# Editing an antibody against a bacterial gamma-glutamylcyclotransferase

The target is a putative bacterial gamma-glutamylcyclotransferase: MNKLFVYGTLVPGRANEHWLKNIGGTFTPATLYGVLIADGWGAAQGYPAILPCEPDSGVGEAVAGVVFASDELPAHWRALDDFEGEGYERIKVRVRLDDGTLDEAWVYALRVDDERRAKLLAGELD

The starting binder is an antibody Fv: VH: QVQLQQSGTELVMPGASVKMSCKASGYTFTKHPMHWVKQRPGQGLEWIGSINPYNGYTSHNEKFKGKATLTVDESSSTAYMQLSSLTSEDSAVYFCSRDYLGMYYFDYWGQGTSVTVSS VL: DIVLTQSPAILSVSPGERVSFSCRASQNLYPFLHWYQQRTNESPRLIIKYASELVSGIPSRFSGSGSGTDFTLSINSVESEDIADYYCQQSSSDPLTFGGGTKLELK

A model of the two together, with the target as the first chain:
């Protein structure tokens, strides 16, 4: 799967756009449902982190972004993972395209253990 | 209830400086960058710049570098903008606006601070 | 800098009419385009985010559409409280920019 959903600094026009533009590929509008986390690392980066969750879970929100697609992504995952750092993990998600169809993509999500994840998804972490 | 309460009207002389405030309440101040927007009478909106209260990082429209200085006081949940070397072109209403979690859209706005630079 | 061109400058309508506001961008914005309403002597108010997402608390008669460079805000049945200036704003790149606005007025 050679697709990455981005909503922050990697988006075309934002501070780190060069990472994906230098790989070369296509950008398509999409939406990912999740909880936006602005504390700590995310706030220091100037963009919130995301914890993907189900649309019908009663938590989270629709987050607009773009899907980057390129057959060259496999040669670049290590560099992208290093850029995002240990605070994030790359996971598979389903995103909604503008035509209403679902597609699979990678996303860099906030790296948390199960206990912290449960608290963040419940809105309890301060 | 999220509120952004701005300081009152300023009547100032050319060449002076003015510092206006935007006091935030009803949310965690450090989670949302604060932006400033200029509106001259009968004209549209112009983005001045932003400050992230979490780390003090600022970004400016190039047109306002050297004109506008953005700061925050976390303890009072207040953002400030100082305008220097005022001219008649600086006569406007200035809004503070909250950037939802750094996503660059403005979900709450202050009531505006009017600045009139007399000749 | 991304230029947003709003047209027309003034829309004159009767209550109950459908009205559309145009915003054209000088480059692809993807969905990163937002709409604000500003009534006389008030601050702007966010009504649409990401081209088409209606903000909570905004009446359902408002809608947004478009992507890329051509965006539309619509009111399907204008009410007197909708009389205001309307602005689009892009969040695709710095500096953030606004369109010149469209004034909605009653005939």

The site spans a target loop from Val11 to Arg14, strand residues Phe27, Pro29 and Glu61 to Val66, and a stretch from Leu36 to Pro48. Much of it is nonpolar, with charges at Arg14 and Glu61.

HC and LC mark the antibody's heavy and light chains, each numbered sequentially, and residues without either label belong to the target. Every structure and outcome here is computed, and none has been checked by experiment. Each design is built on, and compared with, the best so far, called the incumbent.

## 1. LC Tyr30Ala

LC Tyr30, in CDR-L1, rests against the target's Pro12, Phe27, Pro29 and Val66. With alanine there, predicted affinity decreases sharply, and no reliable bound structure emerges. A methyl group probably cannot cover the hydrophobic patch that the ring spans.

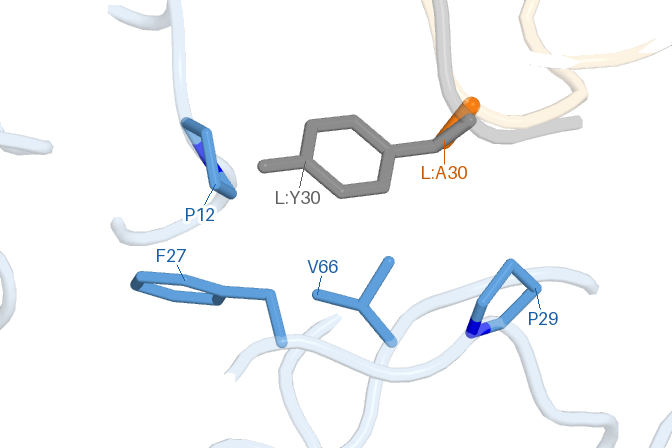
LC Tyr30Ala beside Pro12, Phe27, Pro29 and Val66, with the old side chain gray, the new one orange and target residues blue. The close-ups each come from a single predicted structure, whose polar contacts are dashed; the text follows the consensus of the predictions, so the two can differ.

## 2. HC Lys31His and HC Asn55Val

HC Lys31, in CDR-H1, lies against Ala38 and forms a salt bridge with Asp39, while HC Asn55, in CDR-H2, only grazes Ala44. Predicted binding is stronger, and this design becomes the incumbent.

The histidine keeps the Ala38 contact without the salt bridge, and the valine settles onto Ala44. A nonpolar side chain plausibly suits alanine's methyl group better than an amide does, though this pair alone cannot assign the credit.

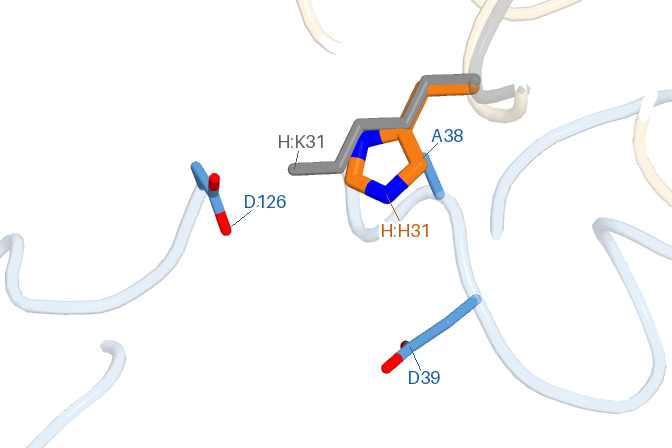
HC Lys31His with the target's Ala38, Asp39 and Asp126.

## 3. HC Tyr104Gly and LC Tyr30Trp

HC Tyr104, in CDR-H3, leans on Arg14 and hydrogen bonds to it. LC Tyr30 covers the patch around Phe27. The pair is predicted to be strongly deleterious.

The complex is too uncertain to read contacts from. Tryptophan may be too bulky for the patch, or glycine may loosen the CDR-H3 loop, and the two effects cannot be separated.

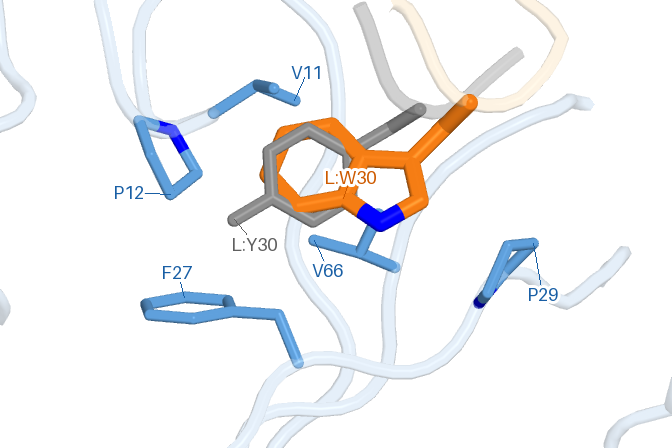
LC Tyr30Trp near Val11, Pro12, Phe27, Pro29 and Val66.

## 4. HC Gly102His and LC Tyr30Ser

HC Gly102, in CDR-H3, brushes Gly46 and Tyr47, and LC Tyr30 again starts on its hydrophobic patch. This design is far inferior by the score and has no dependable pose.

Serine removes the ring, as alanine did, which could be enough to explain the loss. Histidine might also crowd a spot where glycine fits, but it is not tested alone.

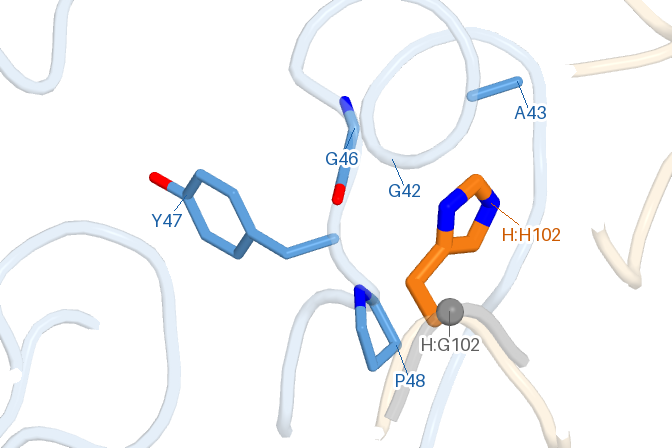
HC Gly102His with Gly42, Ala43, Gly46, Tyr47 and Pro48.

## 5. LC Ser92Arg

LC Ser92, in CDR-L3, makes only glancing contact with Pro12, Gly13 and Arg14. Predicted affinity decreases steeply, and the antibody's placement becomes uncertain.

Light contact need not mean spare room. Arginine probably brings too much bulk close to the target loop, along with a positive charge near Arg14.

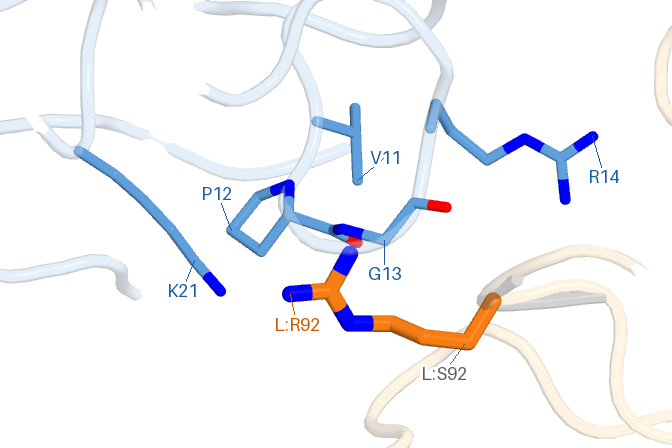
LC Ser92Arg laid onto the earlier design's pose, beside Val11, Pro12, Gly13, Arg14 and Lys21.

## 6. LC Tyr30Glu

This edit swaps the ring lying on Pro12, Phe27, Pro29 and Val66 for an acid. Predicted binding is much weaker, with no trustworthy complex. Glutamate has more reach than alanine, but it lacks a flat face, and burying its charge against nonpolar residues is likely costly.

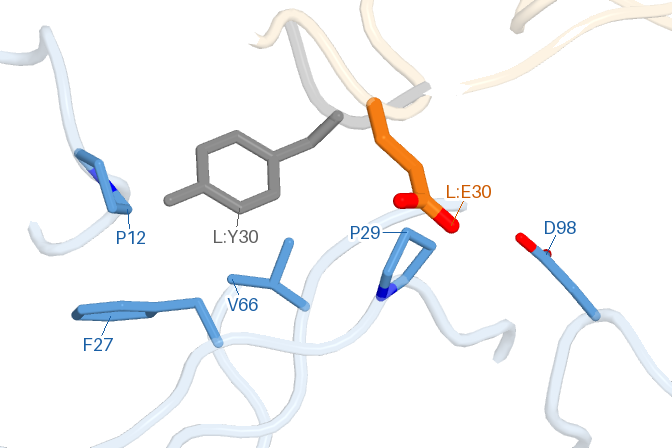
LC Tyr30Glu overlaid on the earlier design's pose, with Pro12, Phe27, Pro29, Val66 and Asp98.

## 7. LC Phe32Trp and LC Ser93Gly

In the incumbent, LC Phe32 of CDR-L1 contacts Val11 and Gly65, and LC Ser93 of CDR-L3 sits against Gly13. Together the edits are predicted to be highly deleterious.

Tryptophan keeps both contacts and reaches Val66, while glycine just skims Gly13 and Arg14. Elsewhere, HC Tyr104 loses its hydrogen bond to Arg14 and LC Pro31 comes off Pro29. The larger ring may push its neighbors out of place, or the glycine may slacken CDR-L3.

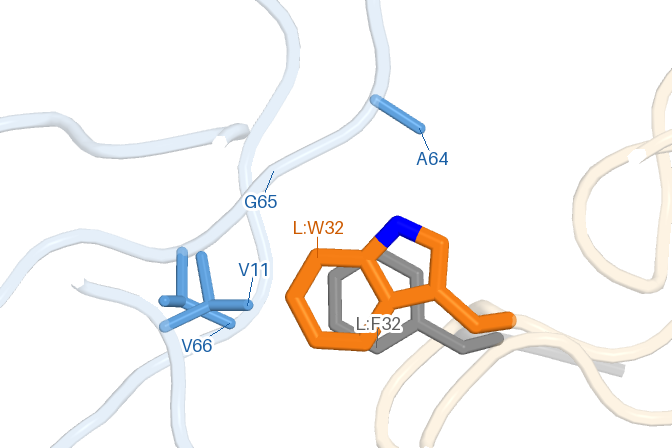
LC Phe32Trp against Val11, Ala64, Gly65 and Val66.

## 8. HC Leu101Gln

HC Leu101, in CDR-H3, nestles against Leu36 and Pro48. Glutamine brings a large decrease in predicted affinity and leaves the binding mode unresolved. The two side chains are similar in size, so the likely problem is a polar amide on a surface that offers mainly hydrocarbon.

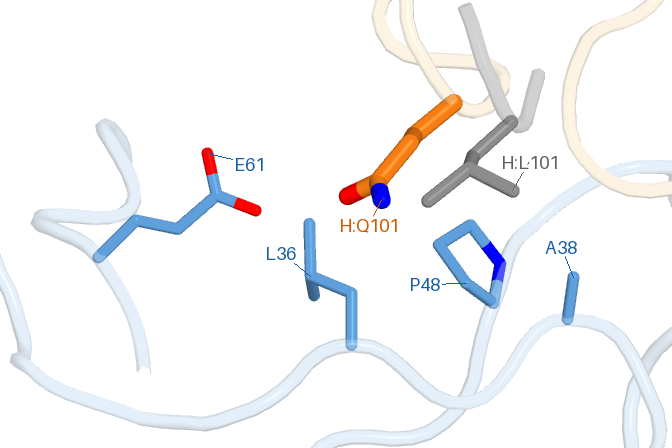
HC Leu101Gln among Leu36, Ala38, Pro48 and Glu61.

## 9. LC Tyr30Asp

Aspartate now replaces the tyrosine that bridges Pro12, Phe27, Pro29 and Val66. By the score the result is far inferior, and again no convincing pose appears. Like alanine and glutamate, aspartate presumably leaves the patch without a broad nonpolar partner.

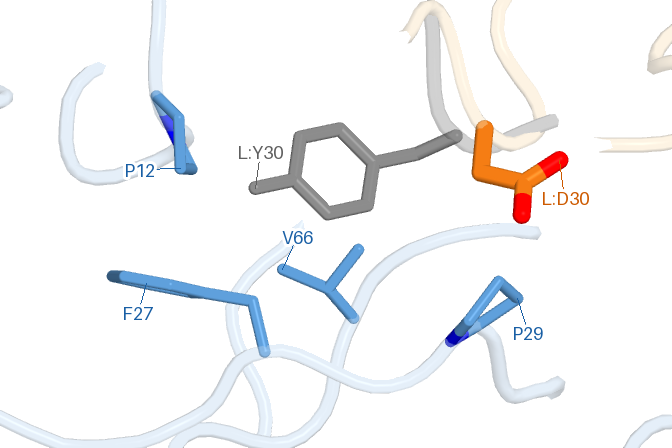
LC Tyr30Asp placed on the earlier design's pose, next to Pro12, Phe27, Pro29 and Val66.

## 10. LC Glu53Gln

LC Glu53, in CDR-L2, hardly reaches Ala62. The edit is predicted to be beneficial, and it is carried forward in a new incumbent.

Glutamine forms a hydrogen bond with the Ala62 backbone, and HC His31 gains one to the Ala38 backbone. An amide can donate a hydrogen bond where a carboxylate cannot, which may explain the gain. Removing a negative charge near Glu61 could also help.

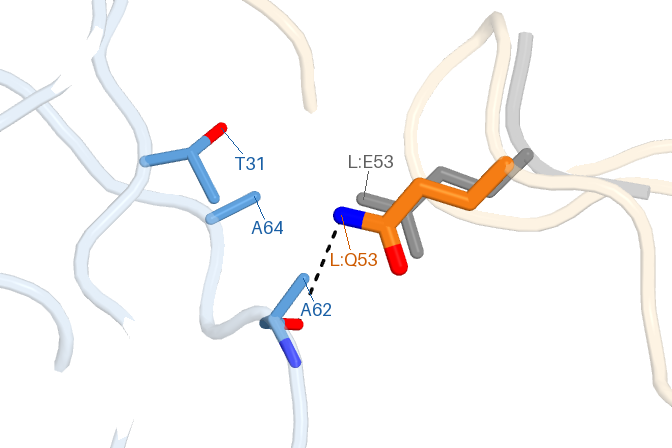
LC Glu53Gln with Thr31, Ala62 and Ala64.

## 11. LC Ser91Gln and LC Asp94His

Both positions are in CDR-L3. LC Ser91 hydrogen bonds to Arg14 through its own backbone. LC Asp94, salt-bridged to Arg14 in the starting design, only brushes Gly13 in the incumbent. Predicted binding is weaker.

Glutamine retains the backbone bond and adds a side-chain bond to Arg14, while histidine finds no lasting contact. LC Phe32 picks up contact with Arg14, but HC Tyr104 no longer rests on it, and HC Tyr54 leaves Ala43. That rearrangement, or the loss of an acid near the arginine, may outweigh the added bond.

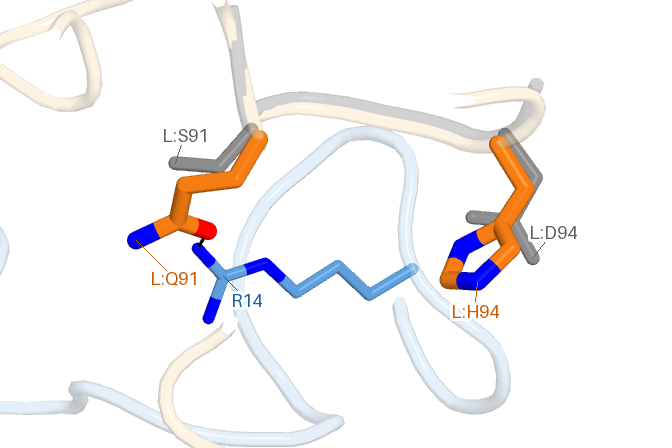
LC Ser91Gln and LC Asp94His around Arg14.

## 12. HC His31Lys

HC His31 contacts Ala38 and hydrogen bonds to its backbone. Restoring the original lysine is predicted to be neutral, so the incumbent keeps histidine.

Lysine still touches Ala38 and bonds to the backbone of Asp126, while HC Tyr54 slips off Ala44. Since either residue serves here, HC Asn55Val is the likelier source of the gain in design 2, although the background now includes LC Gln53.

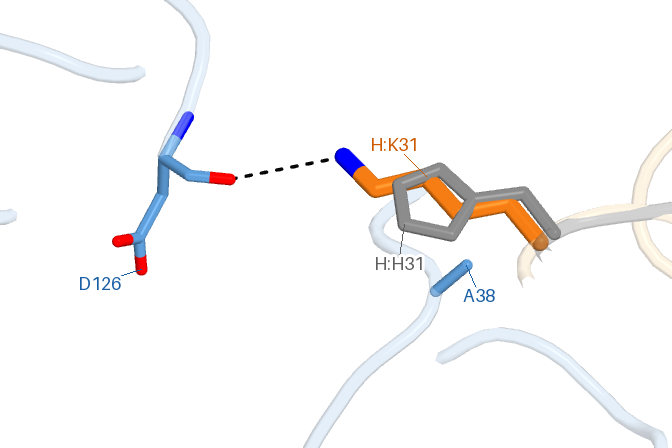
HC His31Lys with Ala38 and Asp126.

## 13. HC Tyr100Ile and LC Ser93Tyr

HC Tyr100, in CDR-H3, lies along Glu61 and hydrogen bonds to it, and LC Ser93 touches Gly13. Predicted affinity decreases greatly.

Isoleucine holds no stable contact with the target. The new LC tyrosine covers Pro12 and Gly13, and HC Tyr54 loses Ala43. Giving up the Glu61 interaction is a plausible cause, since isoleucine has no hydroxyl, but extra bulk in CDR-L3 may share the blame.

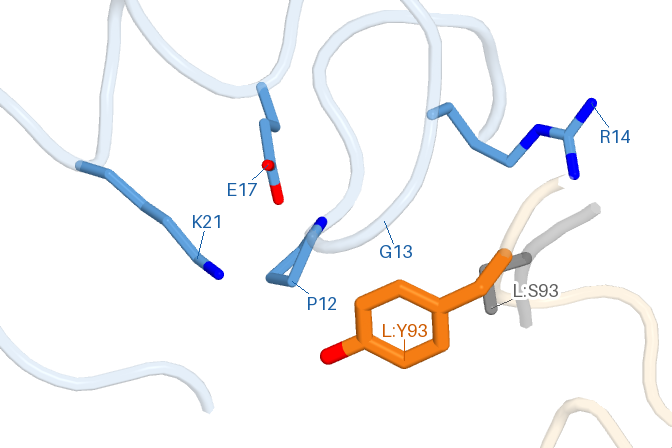
LC Ser93Tyr near Pro12, Gly13, Arg14, Glu17 and Lys21.

## 14. HC Asn52Val and HC Met103Thr

HC Asn52, in CDR-H2, hydrogen bonds to the Ala43 backbone, and HC Met103, in CDR-H3, presses on Pro48. The combination is far inferior by the score.

Valine contacts Gly46 but cannot make the hydrogen bond, and the shorter threonine scarcely reaches Leu36 and Pro48. HC His31 also loses its bond to Ala38, and HC Tyr54 its contact with Ala43. Each edit removes an interaction, so either or both could be responsible.

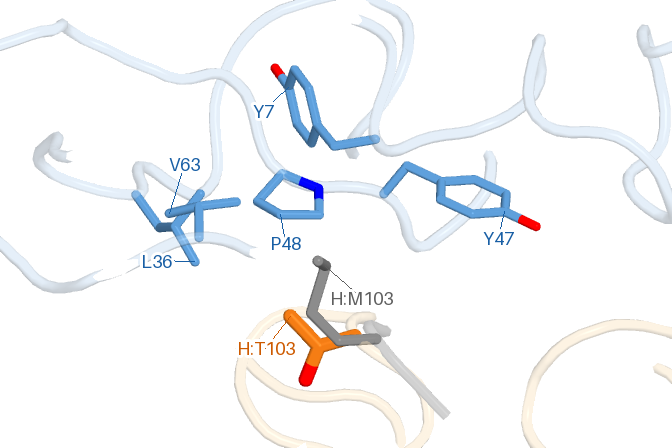
HC Met103Thr with Tyr7, Leu36, Tyr47, Pro48 and Val63.

## 15. HC Tyr104Leu

In the incumbent, HC Tyr104 rests on Arg14 without a hydrogen bond. With leucine, predicted affinity increases, and this design takes over as the incumbent.

Leucine only grazes Arg14, and both the HC His31 bond to Ala38 and the HC Tyr54 contact with Ala43 disappear. These changes do not explain the gain. They do show that an aromatic ring is optional here, and that those two lost contacts are doubtful explanations for earlier setbacks.

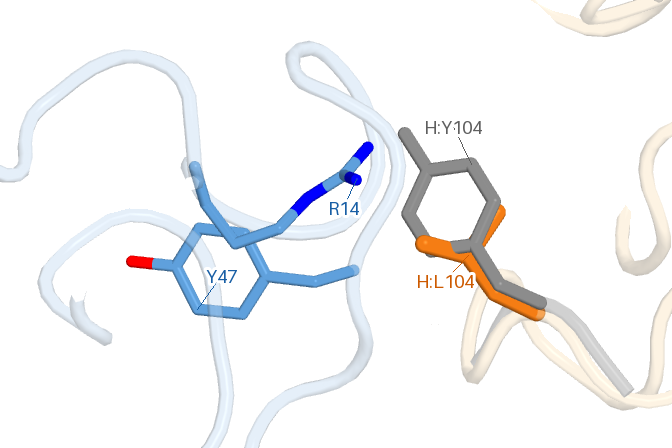
HC Tyr104Leu beside Arg14 and Tyr47.

## 16. HC Leu101Ser and LC Phe32Ile

HC Leu101 sits on Leu36 and Pro48, while LC Phe32 lies across Val11, Gly65 and Val66. Predicted binding is far weaker, and no credible pose remains.

Serine, like glutamine before it, probably deprives the Leu36 patch of a hydrophobic partner. Isoleucine may also fit over Gly65 less well than a flat ring, but its share is unknown.

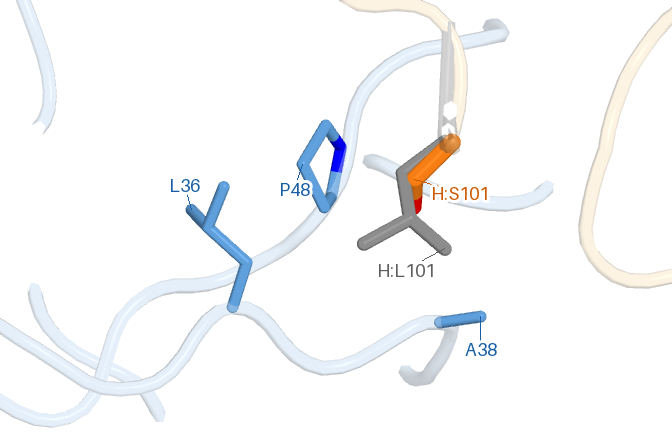
HC Leu101Ser superimposed on the earlier design's pose, with Leu36, Ala38 and Pro48.

## The final design

The best overall is design 15, which carries HC Lys31His, HC Asn55Val, HC Tyr104Leu and LC Glu53Gln: VH: QVQLQQSGTELVMPGASVKMSCKASGYTFTHHPMHWVKQRPGQGLEWIGSINPYVGYTSHNEKFKGKATLTVDESSSTAYMQLSSLTSEDSAVYFCSRDYLGMLYFDYWGQGTSVTVSS VL: DIVLTQSPAILSVSPGERVSFSCRASQNLYPFLHWYQQRTNESPRLIIKYASQLVSGIPSRFSGSGSGTDFTLSINSVESEDIADYYCQQSSSDPLTFGGGTKLELK

Its predicted binding is much stronger than that of the starting antibody, and its interface is modelled with confidence. In this structure LC Asp94 forms a salt bridge with Arg14, the framework residue LC Lys49 forms one with Glu61, and HC Met103 touches Tyr7, Leu36 and Pro48.

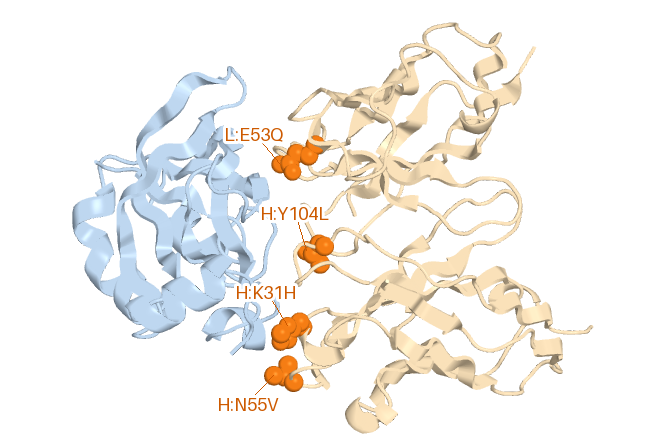
The whole final complex, with the target pale blue, the binder pale orange and side chains that differ from the start as orange spheres.

## What this target wants

Most clearly, the predictions favor hydrophobic cover on two patches: tyrosine at LC 30 over Pro12, Phe27, Pro29 and Val66, and leucine at HC 101 on Leu36 and Pro48. They also favor keeping LC Phe32 over Val11 and Gly65, HC Met103 on Pro48, HC Tyr100 bonded to Glu61, HC Asn52 near Ala43 and LC Asp94 near Arg14, though that evidence comes only from paired edits.

Around this core, the predictions favor a neutral amide at LC 53 for the Ala62 backbone, leucine over tyrosine at HC 104, and probably a small nonpolar residue at HC 55 against Ala44. HC 31 accepts histidine or lysine.

They disfavor small or acidic residues at LC 30, polar ones at HC 101, and arginine at LC 92. More broadly, they give no reason to add bulk to CDR-L3 beside the loop from Pro12 to Arg14, even when it brings a new contact.